Binder substitutions against a DUF3293 domain-containing protein

A leucine on the face of a target helix is the landmark of this site, for it lies where the third and fourth helices of the starting binder come together. The target is a DUF3293 domain-containing protein from Actinomycetes, possibly a single domain of it, and the binder is an 81-residue miniprotein.

Target sequence: MAHEHSDFQWTASSTLAQCTQGDYPWQHYLQTAVEFEGDRQAGTVWPVDCGEIGCEQPPLGPLHIITTVQPDSNPTSAENLARMAVLDHELQTAGIASITAIGVSFDGTHREESRAVFGLDDGQARALGLRFGQVAIFGWRGPRWSLLACATDRQEHRRWRWESLTTQ

Starting binder sequence: SDAGIELLSPDEQEMYFILKRALRVEDEDEIDRIVRGAPDEALESVDRAFIFAAKRLEEREDVLKLARILLKFHRELERRR

Folding the sequences together gives this model.
């Protein structure tokens, strides 16, 4: 199916590719934690530097984190609310399970609503992110937390730690 | 379907039905009249009503139309300021 989002501005793939050529916004993405809510698996995944001790078994997943916020755009805008509804509909129609996840900068000053998406491989997830104007997406599988560019082959991998909110 | 609507507040319910009415109209001038005529109290609930309605739409084209309608309501909110 041809992917058409003619009612909204979507970032062009050439621009997305250019955004992967350097430190910005790539380093910002590497400094992003992801919050999950829910009765059984509420908590936050924190990427950690290579060489640090990380966890082996995610409490969720495997999964990818995908948003619809466009580069340098306001994550709370009406346009983003509209874009998220389009993503949700596409996932629902395809029978792809998802839950809400929130990207949070390490300093806590920036929050972006996202979706944790299940059942895709990296190629499928990158293609989805590309259609929704994303410079990069996250992947979470086993001991690896990944930052995956959508429009180029750039990737970086980290260990991760989990901060549970569902204790006693 | 309107399943679960009883869980919405009265203002959210009113806004939901305003969105549904606008969605069924093909004439853009009539859609604009619906947008301009919405009560202030209902407009406070437009985002939550939109989320509720969009989740219950089956057709991609209806989701896209409702999204355009949401943007019209937000332009009206800016105009009223």
């Amino acid at each position: 199916m041809a992917h058409e989002h003619s009612d909204f501005q979507w970032t062009a793939s050439s621009t997305l590719a250019q955004c992967t050529q350097g430190d910005y916004p790539w380093q910002h993405y590497l400094q992003t934690a992801v919050e999950f809510e829910g009765d059984r698996q509420a908590g936050t995944v924190w990427p950690v530097d290579c060489g640090e001790i990380g966890c082996e078994q995610p409490p969720l997943g495997p999964l990818h984190i995908i948003t619809t916020v466009q580069p340098d755009s306001n994550p709370t805008s009406a346009e983003n609310l509209a874009r998220m509804a389009v993503l949700d509909h596409e996932l629902q129609t395809a029978g792809i399970a998802s839950i809400t996840a929130i990207g949070v900068s390490f300093d806590g000053t920036h929050r972006e609503e996202s979706r944790a998406v299940f059942g895709l491989d990296d190629g499928q997830a990158r293609a989805l992110g590309l259609r929704f104007g994303q410079v990069a997406i996250f992947g979470w599988r086993g001991p690896r937390w990944s930052l995956l560019a959508c429009a180029t082959d750039r990737q970086e991998h980290r260990r991760w730690r989990w901060e549970s909110l569902t204790t006693q | 379907s309107d399943a679960g609507i009883e869980l919405l507040s009265p203002d959210e319910q009113e806004m939901y039905f305003i969105l549904k009415r606008a969605l069924r109209v093909e004439d853009e001038d009539e859609i604009d009249r619906i947008v301009r005529g919405a009560p202030d109290e209902a407009l406070e609930s437009v985002d939550r009503a939109f989320i509720f309605a969009a989740k219950r739409l089956e057709e991609r084209e209806d989701v896209l139309k409702l999204a355009r309608i949401l943007l019209k309501f937000h332009r009206e909110l800016e105009r009223r300021r």

All structures and binding outcomes here are computed, and none has been tested by experiment.

The leucine is target L81, contacted by D47, F50 and I51 of binder helix 3 and by L70 of helix 4. Binder F50 also reaches target A82 and A85. Along helix 4, V63 rests on target A85, V86 and H89, A67 on F8 and A82, L71 on F8, A78 and E79, and H74 on A78. In the loop between these helices, binder E58 forms a backbone hydrogen bond with target H89. Each step modifies the best design so far, initially this one.

It would seem that I51->K, in helix 3, leaves predicted affinity about where it was. Lysine lies against target L81 as isoleucine did, and binder L70 gains contact with target A82. The hydrocarbon stem of lysine can probably stand in for isoleucine while its charge stays in solvent. The substitution is not kept.

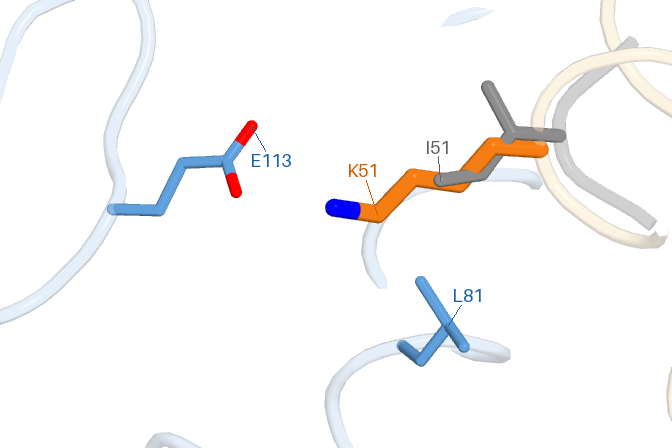
I51->K near target L81 and E113, with the old side chain gray, the new one orange and target residues blue. Each close-up shows one of several predicted models, with close polar atoms joined by dashes; the discussion ignores those that don't recur across predictions.

With A67->I, in helix 4, the binder is predicted to bind far less tightly. Isoleucine touches the same target residues as alanine, F8 and A82, while binder V63 loses contact with target A85. The likely inference is that the helix sits too close to the target here to accommodate a branched side chain. Alanine stays.

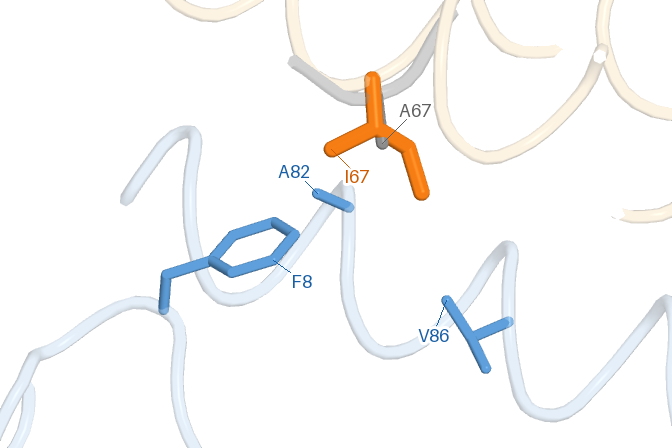
A67->I with target F8, A82 and V86.

The takeaway for E59->R in the loop together with A67->V is that predicted binding deteriorates sharply. Binder E59 only grazed target H89, whereas A67 sat against F8 and A82, and the variant cannot be placed reliably on the target. Crowding by valine would agree with the isoleucine result, but this step cannot separate the two substitutions. Both are dropped.

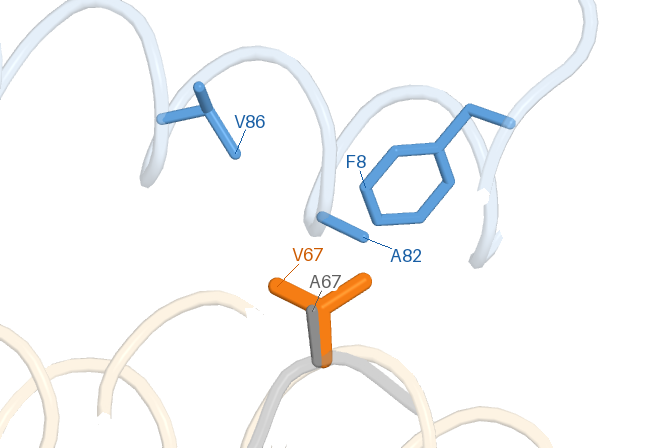
A67->V near target F8, A82 and V86, with the variant laid onto the earlier design's pose.

Two substitutions are made in helix 4, R68->D and L70->Q, and the predicted outcome is a steep decline. Binder R68 lay just within reach of target D7, and L70 covered L81; afterwards no dependable complex emerges. Aspartate could repel D7, and glutamine offers a polar amide to a hydrophobic surface. Either may be responsible, and neither is kept.

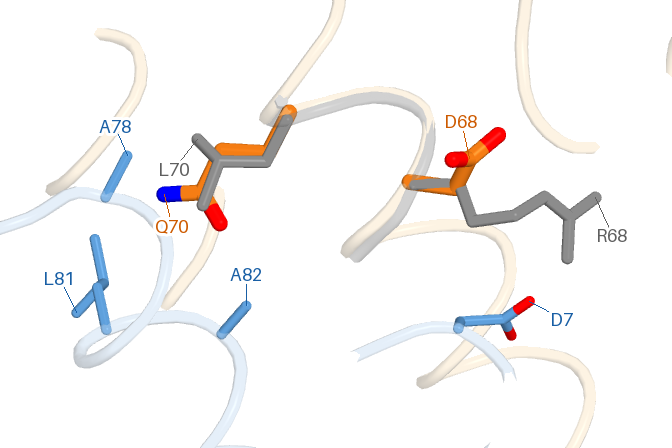
L70->Q and R68->D near target D7, A78, L81 and A82, with the variant laid onto the earlier design's pose.

Applied to helix 3, D47->L is predicted to be highly detrimental to binding. The aspartate contacted target L81, so leucine might seem a natural partner, yet the binding geometry becomes uncertain. The contacts do not explain this, although the position may tolerate little added bulk. Aspartate remains.

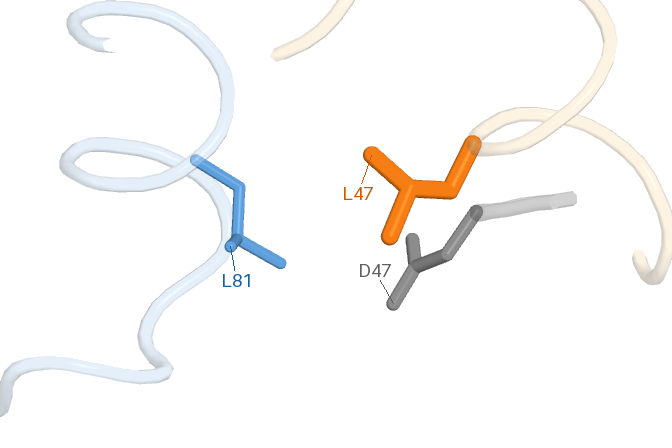
D47->L beside target L81.

It would seem that K55->L, also in helix 3, leaves predicted affinity much lower. The lysine made only glancing contact with target Q92, and the leucine variant finds no convincing position on the target. So slight a contact hardly accounts for the loss; perhaps this peripheral position needs a polar side chain. The substitution is discarded.

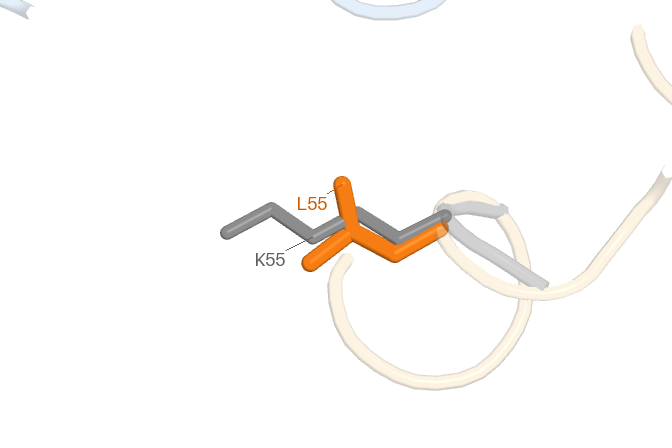
K55->L, with the variant laid onto the earlier design's pose and no target residue close enough to be drawn.

With F50->A and A67->I together, the binder is expected to bind far less tightly. Binder F50 spanned target L81, A82 and A85, and A67 met F8 and A82; the variant has no trustworthy placement. Shrinking one side chain evidently fails to compensate for enlarging the other. Because A67->I is damaging alone, the cost of losing the ring is unknown, and the starting design remains the best so far.

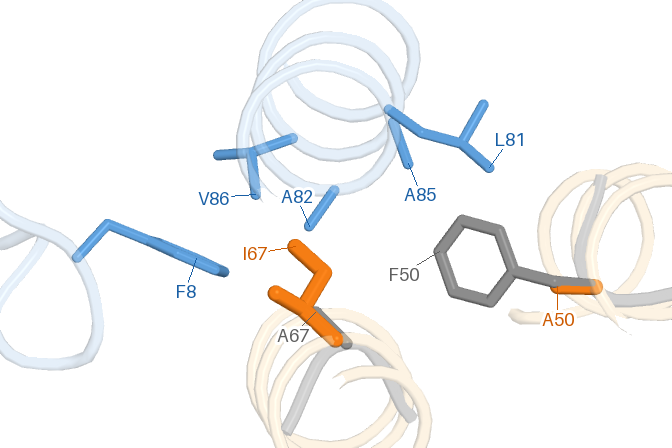
F50->A and A67->I near target F8, L81, A82, A85 and V86, with the variant laid onto the earlier design's pose.

For I51->W, the takeaway is that predicted binding deteriorates. Where isoleucine touched only target L81, tryptophan extends to M84, A85 and D88, and binder R75 gains a salt bridge with target D7. The broader contact does not explain the decline. Since lysine is tolerated here, the rigid bulk of the indole may be the difficulty. Isoleucine is retained.

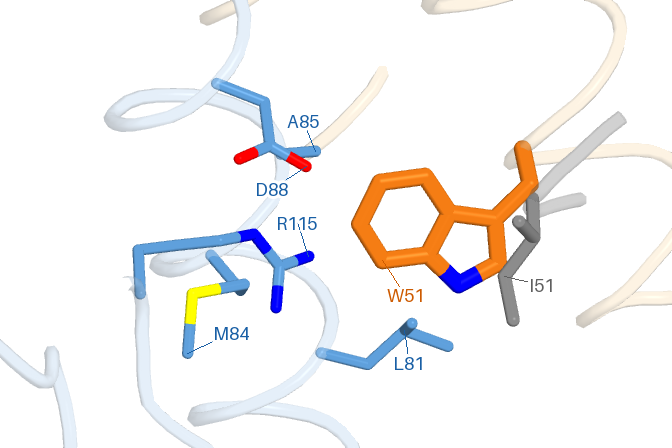
I51->W with target L81, M84, A85, D88 and R115.

A substitution is made in helix 4, L70->Y, and the predicted outcome is an improvement. Leucine reached target L81, whereas tyrosine covers A78, L81 and A82. The small target alanines plausibly leave a shallow surface on which a flat ring can lie. Elsewhere, binder L57 gains a backbone hydrogen bond with target H89 and L64 meets V86. Binder V63 loses target A85, as it did with A67->I, so that contact seems dispensable. The variant becomes the best design so far.

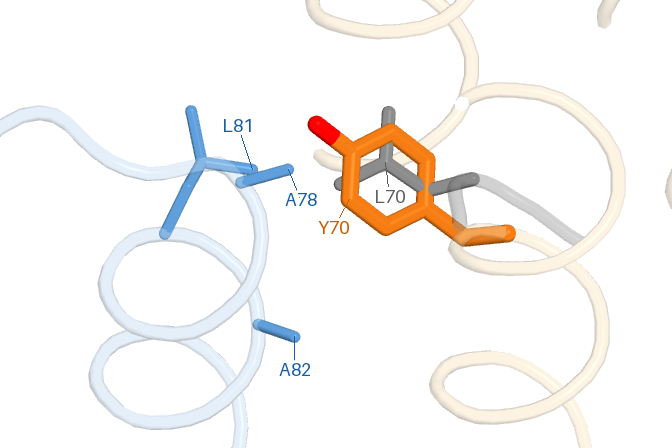
L70->Y with target A78, L81 and A82.

Applied to this design, V63->T with R68->Y in helix 4 is predicted to be strongly detrimental. Binder V63 lay against target V86 and H89, and R68 by now formed a salt bridge with D7; the variant yields no reliable complex. Threonine brings a hydroxyl into a largely nonpolar contact and tyrosine removes the charge pairing, so either could contribute. Neither is carried forward.

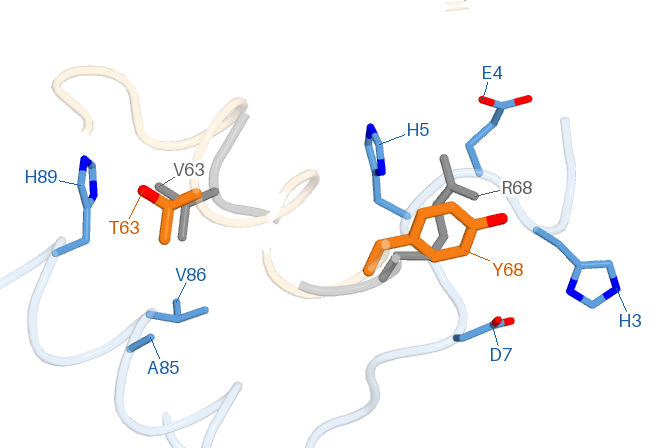
V63->T and R68->Y near target D7, A85, V86 and H89.

It would seem that F50->Q with V63->I leaves predicted affinity far lower. The binder's phenylalanine covered target L81, A82 and A85 and its valine met V86 and H89, but the new arrangement cannot be modelled with confidence. Glutamine gives up an aromatic surface, and isoleucine may crowd a close fit. Their separate effects are unresolved, and both are set aside.

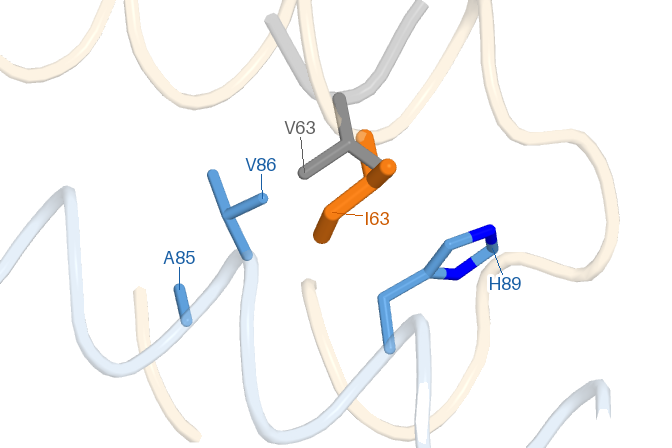
V63->I near target A85, V86 and H89.

With D47->A in helix 3 and R60->L in helix 4, the binder is predicted to bind about as tightly as before. Alanine only brushes target L81, which aspartate contacted more fully. Leucine gives up the arginine's salt bridge with target E90 for faint contact with V86 and H89. Unless the effects cancel, neither original contact is essential, and position 47 appears to accept a smaller residue more readily than a bulkier one. The pair is not adopted.

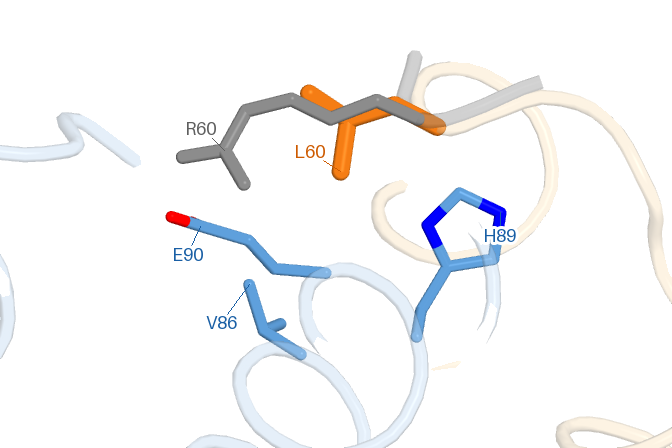
R60->L with target V86, H89 and E90.

The takeaway for E58->P with E59->R, both in the loop, is that predicted binding improves. Position 58 loses its backbone hydrogen bond with target H89 and now merely skims it, as position 59 does both before and after. These contacts do not explain the gain. Proline may stiffen the loop, and removing two negative charges may suit a target bearing E90 nearby. Both substitutions enter the best design so far. That E59->R is acceptable here also points to A67->V as the likelier cause of their earlier joint decline.

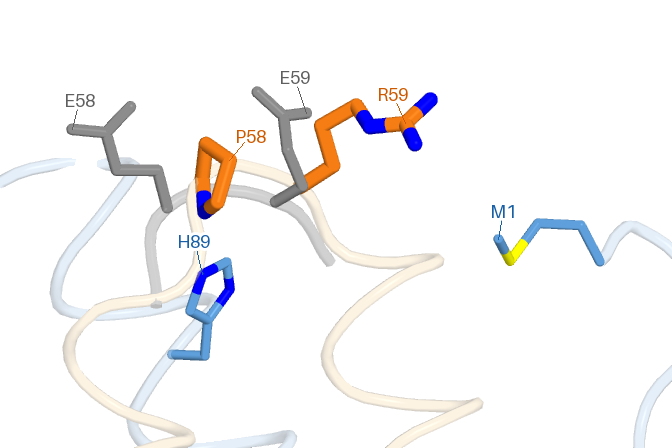
E58->P and E59->R near target M1 and H89.

Two substitutions are made, P58->Q in the loop and R75->K in helix 4, and the predicted outcome is a decline. Glutamine restores the backbone hydrogen bond with target H89, while neither residue at position 75 touches the target consistently. The result fits the idea that proline's rigidity matters more than that bond, although R75->K cannot be excluded as a cause. P58 and R75 stay.

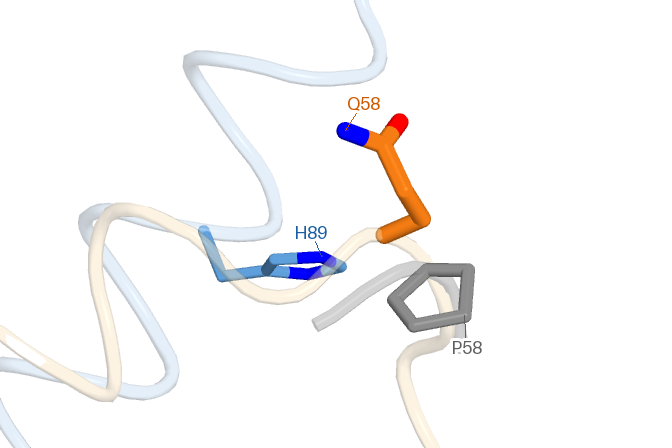
P58->Q beside target H89.

Applied to helix 4, E61->D with L64->E is predicted to be beneficial. Position 61 has no persistent target contact in either form. Glutamate 64 preserves the leucine's contacts with target F8 and V86 and adds a hydrogen bond to W10, suggesting that its stem serves the nonpolar surface while its carboxylate accepts a bond from the indole. Binder R60 also gains contact with target V86 and a hydrogen bond to the backbone of R131, despite approaching that residue's positive charge. The gain belongs to the pair, and both are kept.

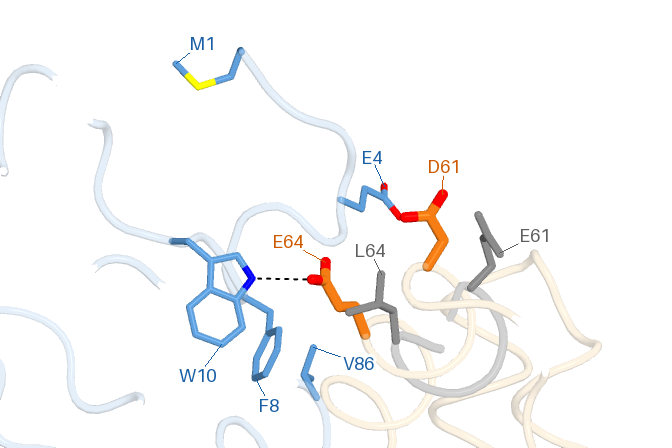
L64->E and E61->D near target M1, E4, F8, W10 and V86.

This design is the best overall. It carries E58->P, E59->R, E61->D, L64->E and L70->Y, has a confidently modelled interface, and is predicted to bind far better than the start.

Final binder sequence: SDAGIELLSPDEQEMYFILKRALRVEDEDEIDRIVRGAPDEALESVDRAFIFAAKRLPRRDDVEKLARIYLKFHRELERRR

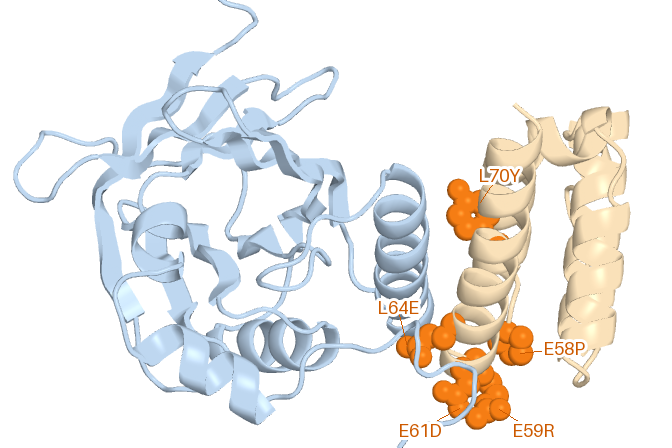
The final complex, with the target pale blue, the binder pale orange and side chains that differ from the start as orange spheres.

The predictions favor a binder that covers the target's helical face from A78 to H89 with closely fitted, mostly nonpolar side chains. The clearest preferences are tyrosine at binder position 70, over target A78, L81 and A82, and a small alanine at 67, beside target F8. Binder F50, V63, L71 and H74 complete this surface, although the first two are varied only in pairs and the last two never. Position 51 accepts isoleucine or lysine against target L81.

Around the edge, the favored design places binder E64 by target W10, R60 by E90 and the R131 backbone, and K55 by Q92, with proline and arginine at loop positions 58 and 59; the evidence for most of these comes from paired substitutions. The predictions argue against branched bulk at 67, tryptophan at 51 and leucine at 47 or 55, and more tentatively against polar replacements at 50, 63 and 70 that sacrifice nonpolar surface. They also caution against treating every additional contact as a gain.